# Mutations in a minibinder against a bacterial DUF4286 family protein

The target was a DUF4286 family protein from bacteria.

Target sequence: MDLYHIWCNLEPGTSDVEFCAAVDAYLGALRAEGRIAGHRITRRKLGLGPRELGEFHVAIEVEDLAQLDRAFLEVSTRGGPIEALHRAVNQHARDLSFALYRDFPDAGRRRGGELF

Starting binder sequence: MEREEAERTFREELRILERLVEEILKAEDKKEKERIGDRKIRLIDRISEEYSPEDYPDLFEELRQYMYVFLFQV

Computed backbone of the complex, before any changes:
Amino acid sequence: MDLYHIWCNLEPGTSDVEFCAAVDAYLGALRAEGRIAGHRITRRKLGLGPRELGEFHVAIEVEDLAQLDRAFLEVSTRGGPIEALHRAVNQHARDLSFALYRDFPDAGRRRGGELF
Amino acid sequence: MEREEAERTFREELRILERLVEEILKAEDKKEKERIGDRKIRLIDRISEEYSPEDYPDLFEELRQYMYVFLFQV
């Protein structure tokens, strides 16, 4: 399982609750089509954390790197409903940061499994 | 594998990735784009198994640009 992390701030004047609903609609549609495995939306607590990361954080769960790559290709080449859902999120997000993480230990790095 | 030979091999694989991305951009059919994308990802996975980012940080920086992971910004 891989985790794709996005941090962002909202454009001035954007409703925080409506933005989160838009993210849920967008990522929920991707999940319903099997393009991602799940997501979670969180917001900075107590102002605690590096200043360069935005106030909102979205974690996107994918089974592997191929699923993530296909999700991006789908979004970048698809018109209609998914494009509208993506635009509803993208138009309100700024100061985006990304990170990719994977489950660890993994099959090659478990204790007792490092013989090759 | 010697460091110099390993770097030469890694750079050859980066050139292959570049050509695969060009093929994806040229393809008009979504299924063809997906098939070429799968080849790209399999190669990236093989590279990640053979090389450590700690040992080859600059080459991994180049590798990462072939991942289209900008789900909010496209």

All structures and binding effects described here were computed, and none was measured.

Mutant 1. L25→Q and S48→R changed binder positions in helices 1 and 2 that had no steady target contact. The pair was predicted to improve binding greatly and became the running best. The binder shifted its pose: Q25 lay against target L96 and hydrogen-bonded to its backbone, while R48 only grazed target L73. Binder E34 and D38 gained salt bridges to target R87 and R78, and binder K30 moved away from the like charges of R35 and R78, giving up a salt bridge to E74. Better charge pairing may have contributed, but neither mutation could be credited alone.

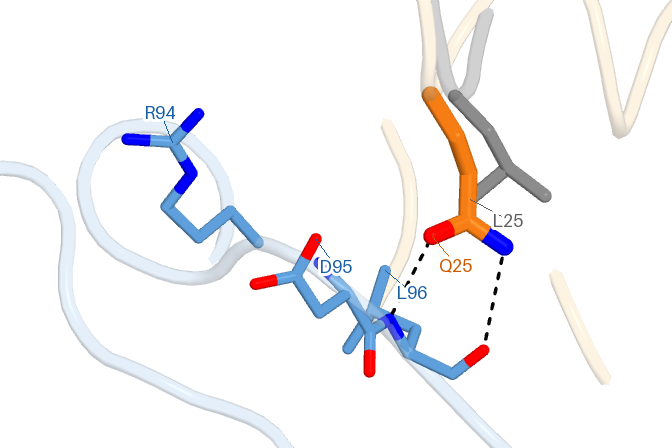
L25→Q near target R94, D95 and L96, with the old binder laid onto the new pose, the old side chain gray, the new one orange and target residues blue. In every panel, a dashed line is a polar contact in that particular model; a bond that most other predictions lack is treated as absent in the text.

Mutant 2. R64→H and M67→L, in helix 3, replaced a salt bridge partner of target D69 and a side chain resting on target F72. With both in place, predicted binding was far weaker than for the running best. No reliable pose emerged, so the structure could not show whether the reduced charge or the branched leucine was responsible.

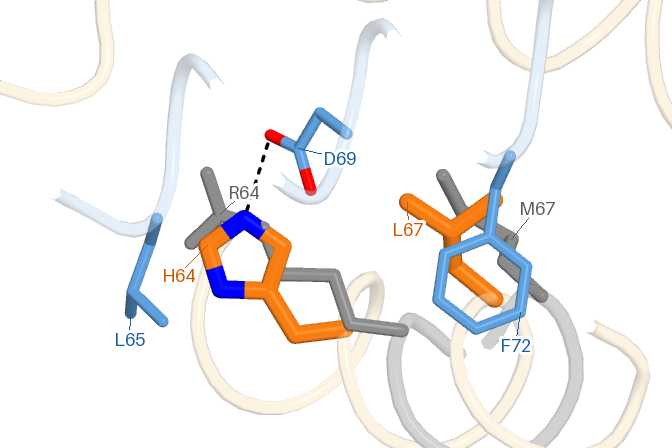
R64→H and M67→L with target L65, D69 and F72.

Mutant 3. I41→L altered a helix 2 residue that touched target S76. For this binder, the mutation helped predicted binding, and it was carried forward. L41 kept the S76 contact and also reached target F72 and R78. Leucine branches farther from the backbone than isoleucine and favors helices more, which probably suited this patch.

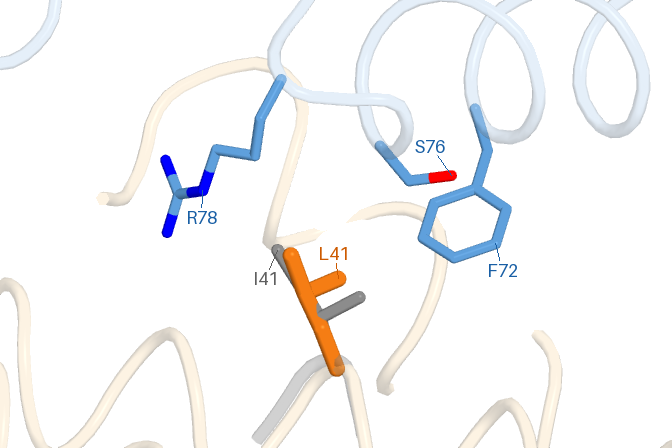
I41→L with target F72, S76 and R78.

Mutant 4. F70→L changed a helix 3 residue lying against target F72, V75, S76, R78 and H86, and V74→E changed the binder's terminal residue, which touched target N90. Together they were expected to compromise binding and were not kept. L70 retained a backbone hydrogen bond to H86 but no longer packed against R78 or H86, while E74 made backbone hydrogen bonds to R78 and N90. Leucine may have been too short for the site, although the added charge could also have mattered.

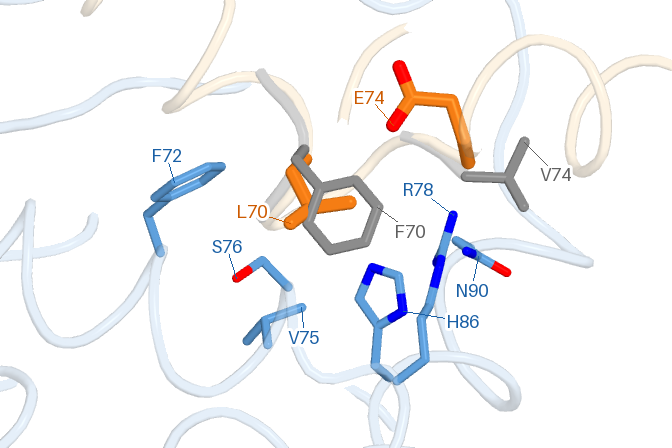
F70→L and V74→E with target F72, V75, S76, R78, H86 and N90.

Mutant 5. I44→R replaced a helix 2 contact with target F72, and V69→I enlarged a helix 3 residue that touched target F98 and hydrogen-bonded through its backbone to target Y4. The modelled complex was much weaker than the running best. I69 preserved both interactions, whereas R44 left F72 for a hydrogen bond to S76, and binder Q25 lost its hold on L96. Exchanging a nonpolar contact for a charged group was a plausible cause, though it was not tested separately.

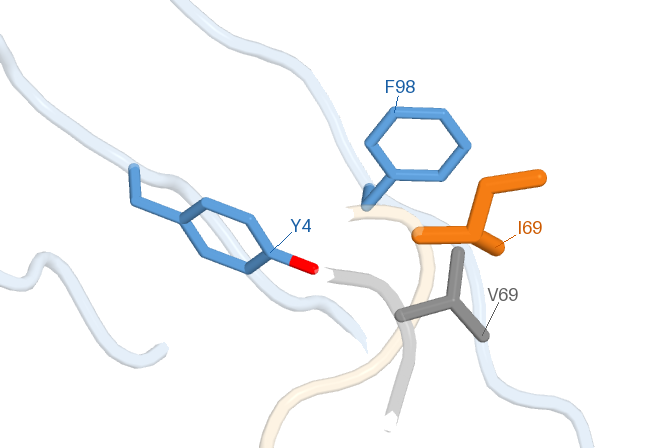
V69→I with target Y4 and F98.

Mutant 6. R64→Y and M67→T replaced the binder residues that paired with target D69 and touched target F72. This combination severely hindered predicted binding and was discarded. The mutant could not be placed on the target with confidence. Threonine is short and poorly suited to helices, but the effects of the two mutations could not be separated.

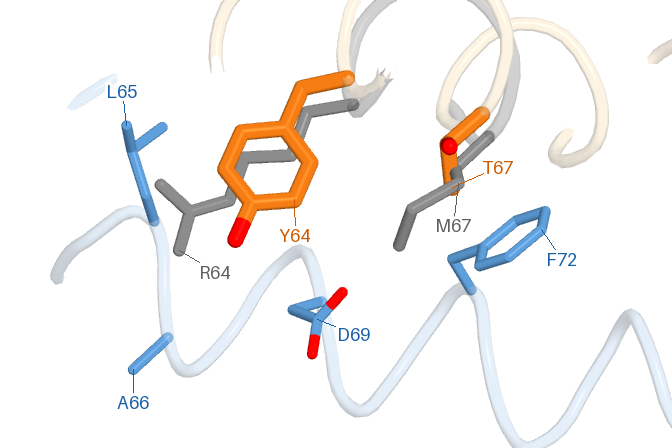
R64→Y and M67→T with target L65, A66, D69 and F72.

Mutant 7. L41→E put a negative charge where the binder met target F72, S76 and R78. The calculations indicated that it would impair binding, so leucine stayed. E41 made only marginal contact with F72 and S76 and formed no salt bridge to R78, and binder I44 also lost F72. The site appeared to prefer a nonpolar side chain despite the nearby arginine.

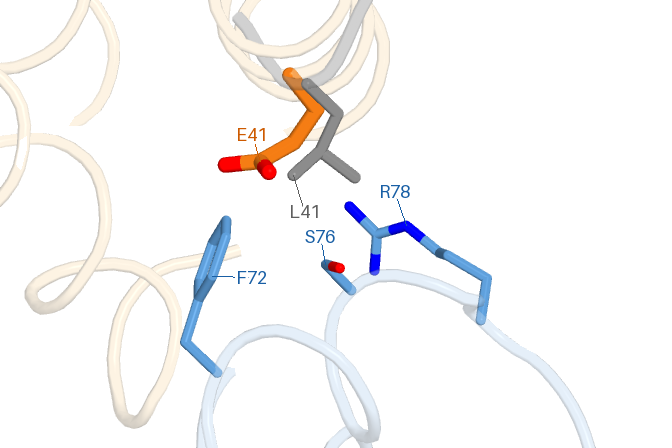
L41→E with target F72, S76 and R78.

Mutant 8. R48→Q changed a binder residue that merely brushed target L73. Y68→F removed the hydroxyl from a helix 3 tyrosine that packed against target Y4, L68 and D69 and hydrogen-bonded to D69 and the L65 backbone. With these mutations, computed binding fell far below that of the running best. Q48 had no stable contact; F68 kept its packing and its backbone bond to Y4 and added target L100, but lost the bonds to D69 and L65. The hydroxyl probably mattered, although the loss of charge at 48 may have shared the blame.

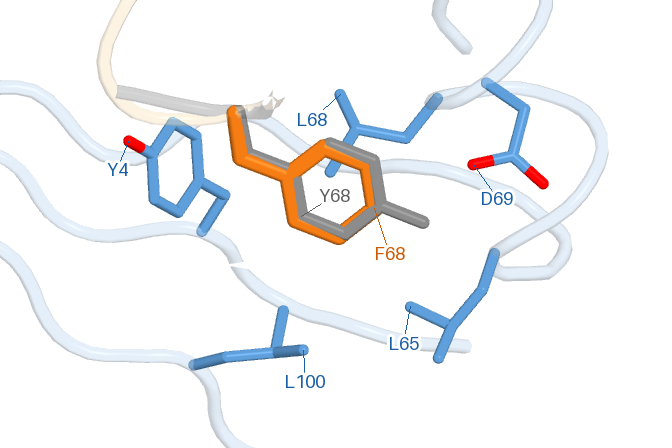
Y68→F with target Y4, L65, L68, D69 and L100.

Mutant 9. R48→A shortened the binder side chain near target L73, and V69→M lengthened the one touching target F98. The pair was highly detrimental to predicted binding and was dropped. No dependable pose was found, leaving no contacts to explain the loss.

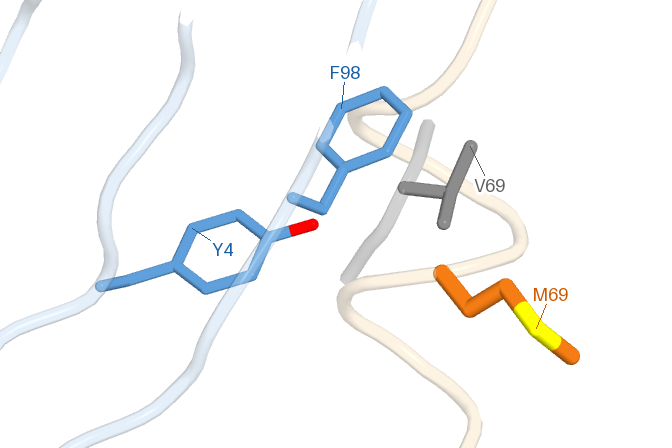
V69→M with target Y4 and F98, the variant laid onto the earlier design's pose.

Mutant 10. M67→S shrank a binder side chain that rested on target F72. It was expected to weaken binding and was not retained. S67 still touched F72, but a small polar residue probably covered the ring less effectively than methionine.

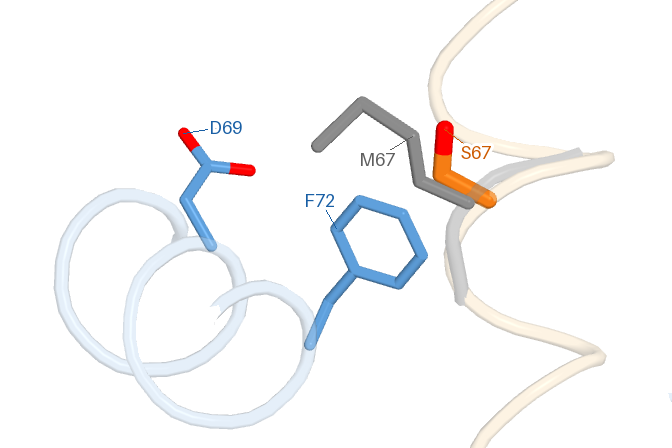
M67→S with target D69 and F72.

Mutant 11. R64→I replaced the binder arginine that formed a salt bridge with target D69. With it in place, modelled binding was much poorer than for the running best. I64 had no lasting target contact. Binder R48 took over the bridge to D69, but binder Q25 lost target L96 and binder L71 lost target L68. The cost may therefore have come from this wider rearrangement more than from the missing charge itself.

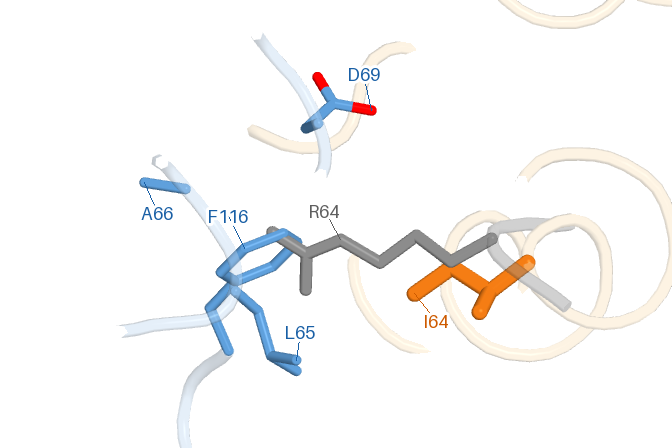
R64→I with target L65, A66, D69 and F116.

Mutant 12. E34→Y replaced a helix 2 salt bridge partner of target R87, and F70→M replaced the binder ring lying against target F72, V75, S76, R78 and H86. The pair strengthened predicted binding and became the running best. Y34 packed against target R78, R87 and N90 and hydrogen-bonded to N90, while M70 kept all the contacts of the phenylalanine. The tyrosine's broad surface may have outweighed an exposed salt bridge, and flexible methionine may have fitted more easily, but neither was tested alone.

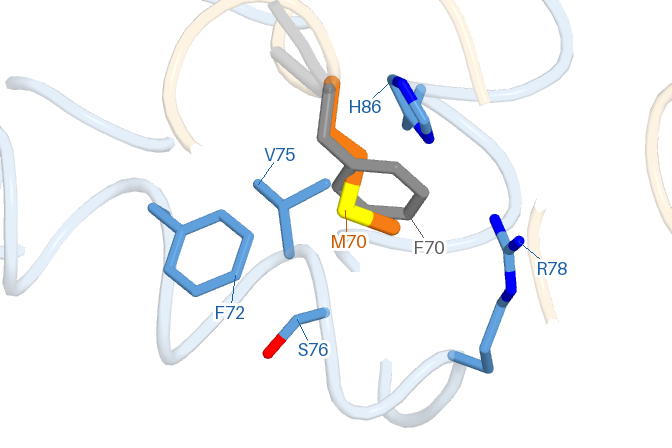
F70→M with target F72, V75, S76, R78 and H86.

Mutant 13. M67→W enlarged the binder side chain touching target F72. The mutation was predicted to compromise binding badly and was rejected. W67 still met F72, but binder Q25 lost its packing on D95 and L96, and binder M70 lost its packing on H86. The bulky ring probably displaced the binder enough to disturb distant contacts.

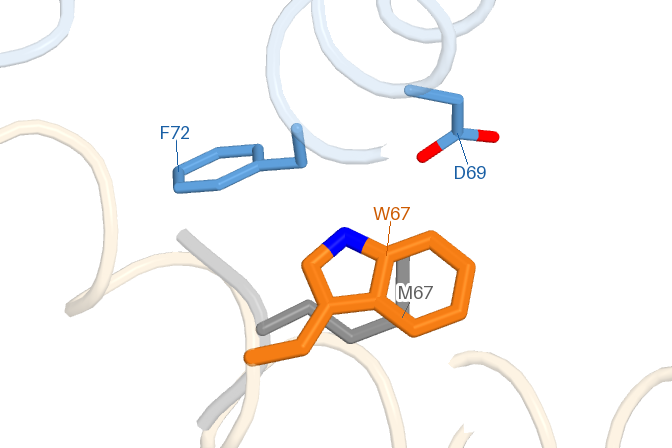
M67→W with target D69 and F72.

Mutant 14. Q25→N shortened the binder residue that touched target D95 and L96 and hydrogen-bonded to the L96 backbone. M70→S shortened the one spanning target F72, V75, S76, R78 and H86. Computed binding was weaker than for the running best. N25 made no steady contact, and S70 kept only F72 and the backbone bond to H86. Both side chains seemed too short, though their separate costs were unknown.

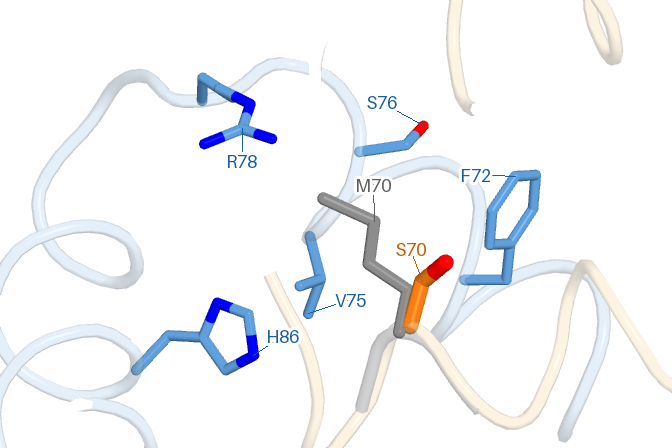
M70→S with target F72, V75, S76, R78 and H86.

Mutant 15. L71→W enlarged a helix 3 residue packed against target Y4, A71 and V75. F72→Y added a hydroxyl to the binder's own F72, which sat among target I6, V23, Y26, L27, V58 and V89. Together they greatly hindered predicted binding and were not kept. No trustworthy pose resulted. This largely nonpolar pocket may have had no room for extra bulk or a buried hydroxyl.

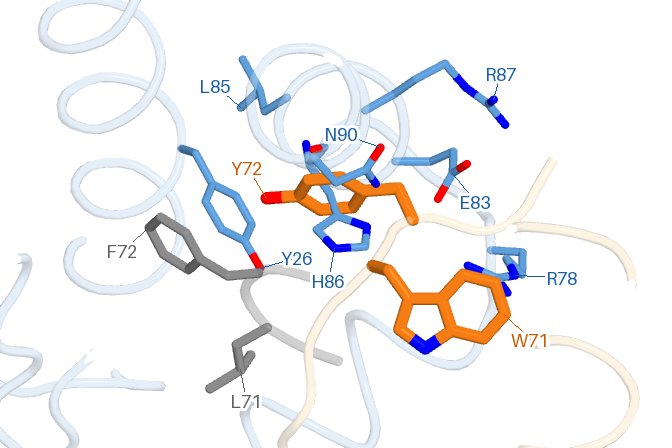
Binder F72→Y and L71→W with target Y26, R78, E83, L85, H86, R87 and N90, the variant laid onto the earlier design's pose.

Mutant 16. K30→Q replaced a helix 2 lysine that formed a salt bridge with target E11 and contacted Q91, and R64→Y replaced the partner of target D69. Binding was expected to remain essentially unchanged, and the running best stood. Q30 kept touching Q91 and hydrogen-bonded to target N90. Y64 had no stable contact, but binder R48 bridged to D69 and Q25 stayed on L96. Neither original salt bridge appeared indispensable in this setting.

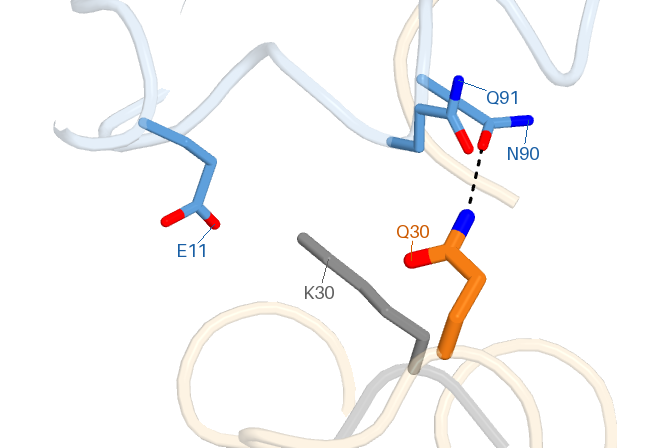
K30→Q with target E11, N90 and Q91.

The best design overall was mutant 12, carrying L25→Q, E34→Y, I41→L, S48→R and F70→M. Its interface was modelled with confidence, and its predicted binding was far stronger than that of the starting binder.

Final binder sequence: MEREEAERTFREELRILERLVEEIQKAEDKKEKYRIGDRKLRLIDRIREEYSPEDYPDLFEELRQYMYVMLFQV

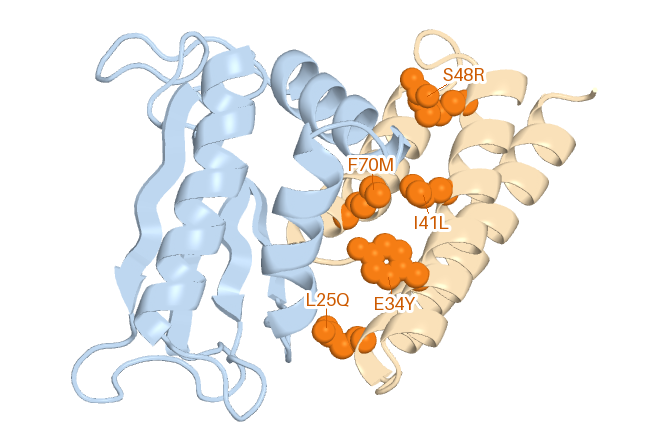
The final complex, with the target pale blue, the binder pale orange and side chains that differ from the start as orange spheres.

The predictions favored an interface centered on binder residues 67–72. Binder F72 filled the nonpolar pocket, with L71 beside it, Y68 hydrogen-bonded to target D69, and V69 against target F98. Position 70 did best with a side chain long enough to reach target R78 and H86, and the target's F72 was best covered by medium-sized nonpolar residues: L41, I44 and M67. At the edges, the predictions favored binder Q25 reaching the target L96 backbone, Y34 against target R87 and N90, and an arginine near target D69. Arginine at 64 was the safer choice, as its replacement was tolerated only alongside K30→Q.

The predictions argued against glutamate at binder position 41, serine or tryptophan at 67, and isoleucine at 64. Less certainly, because the mutations came in pairs, they disfavored a charge at 44, shorter residues at 25 and 70, removal of R48 or the Y68 hydroxyl, and larger side chains at 69, 71 and 72.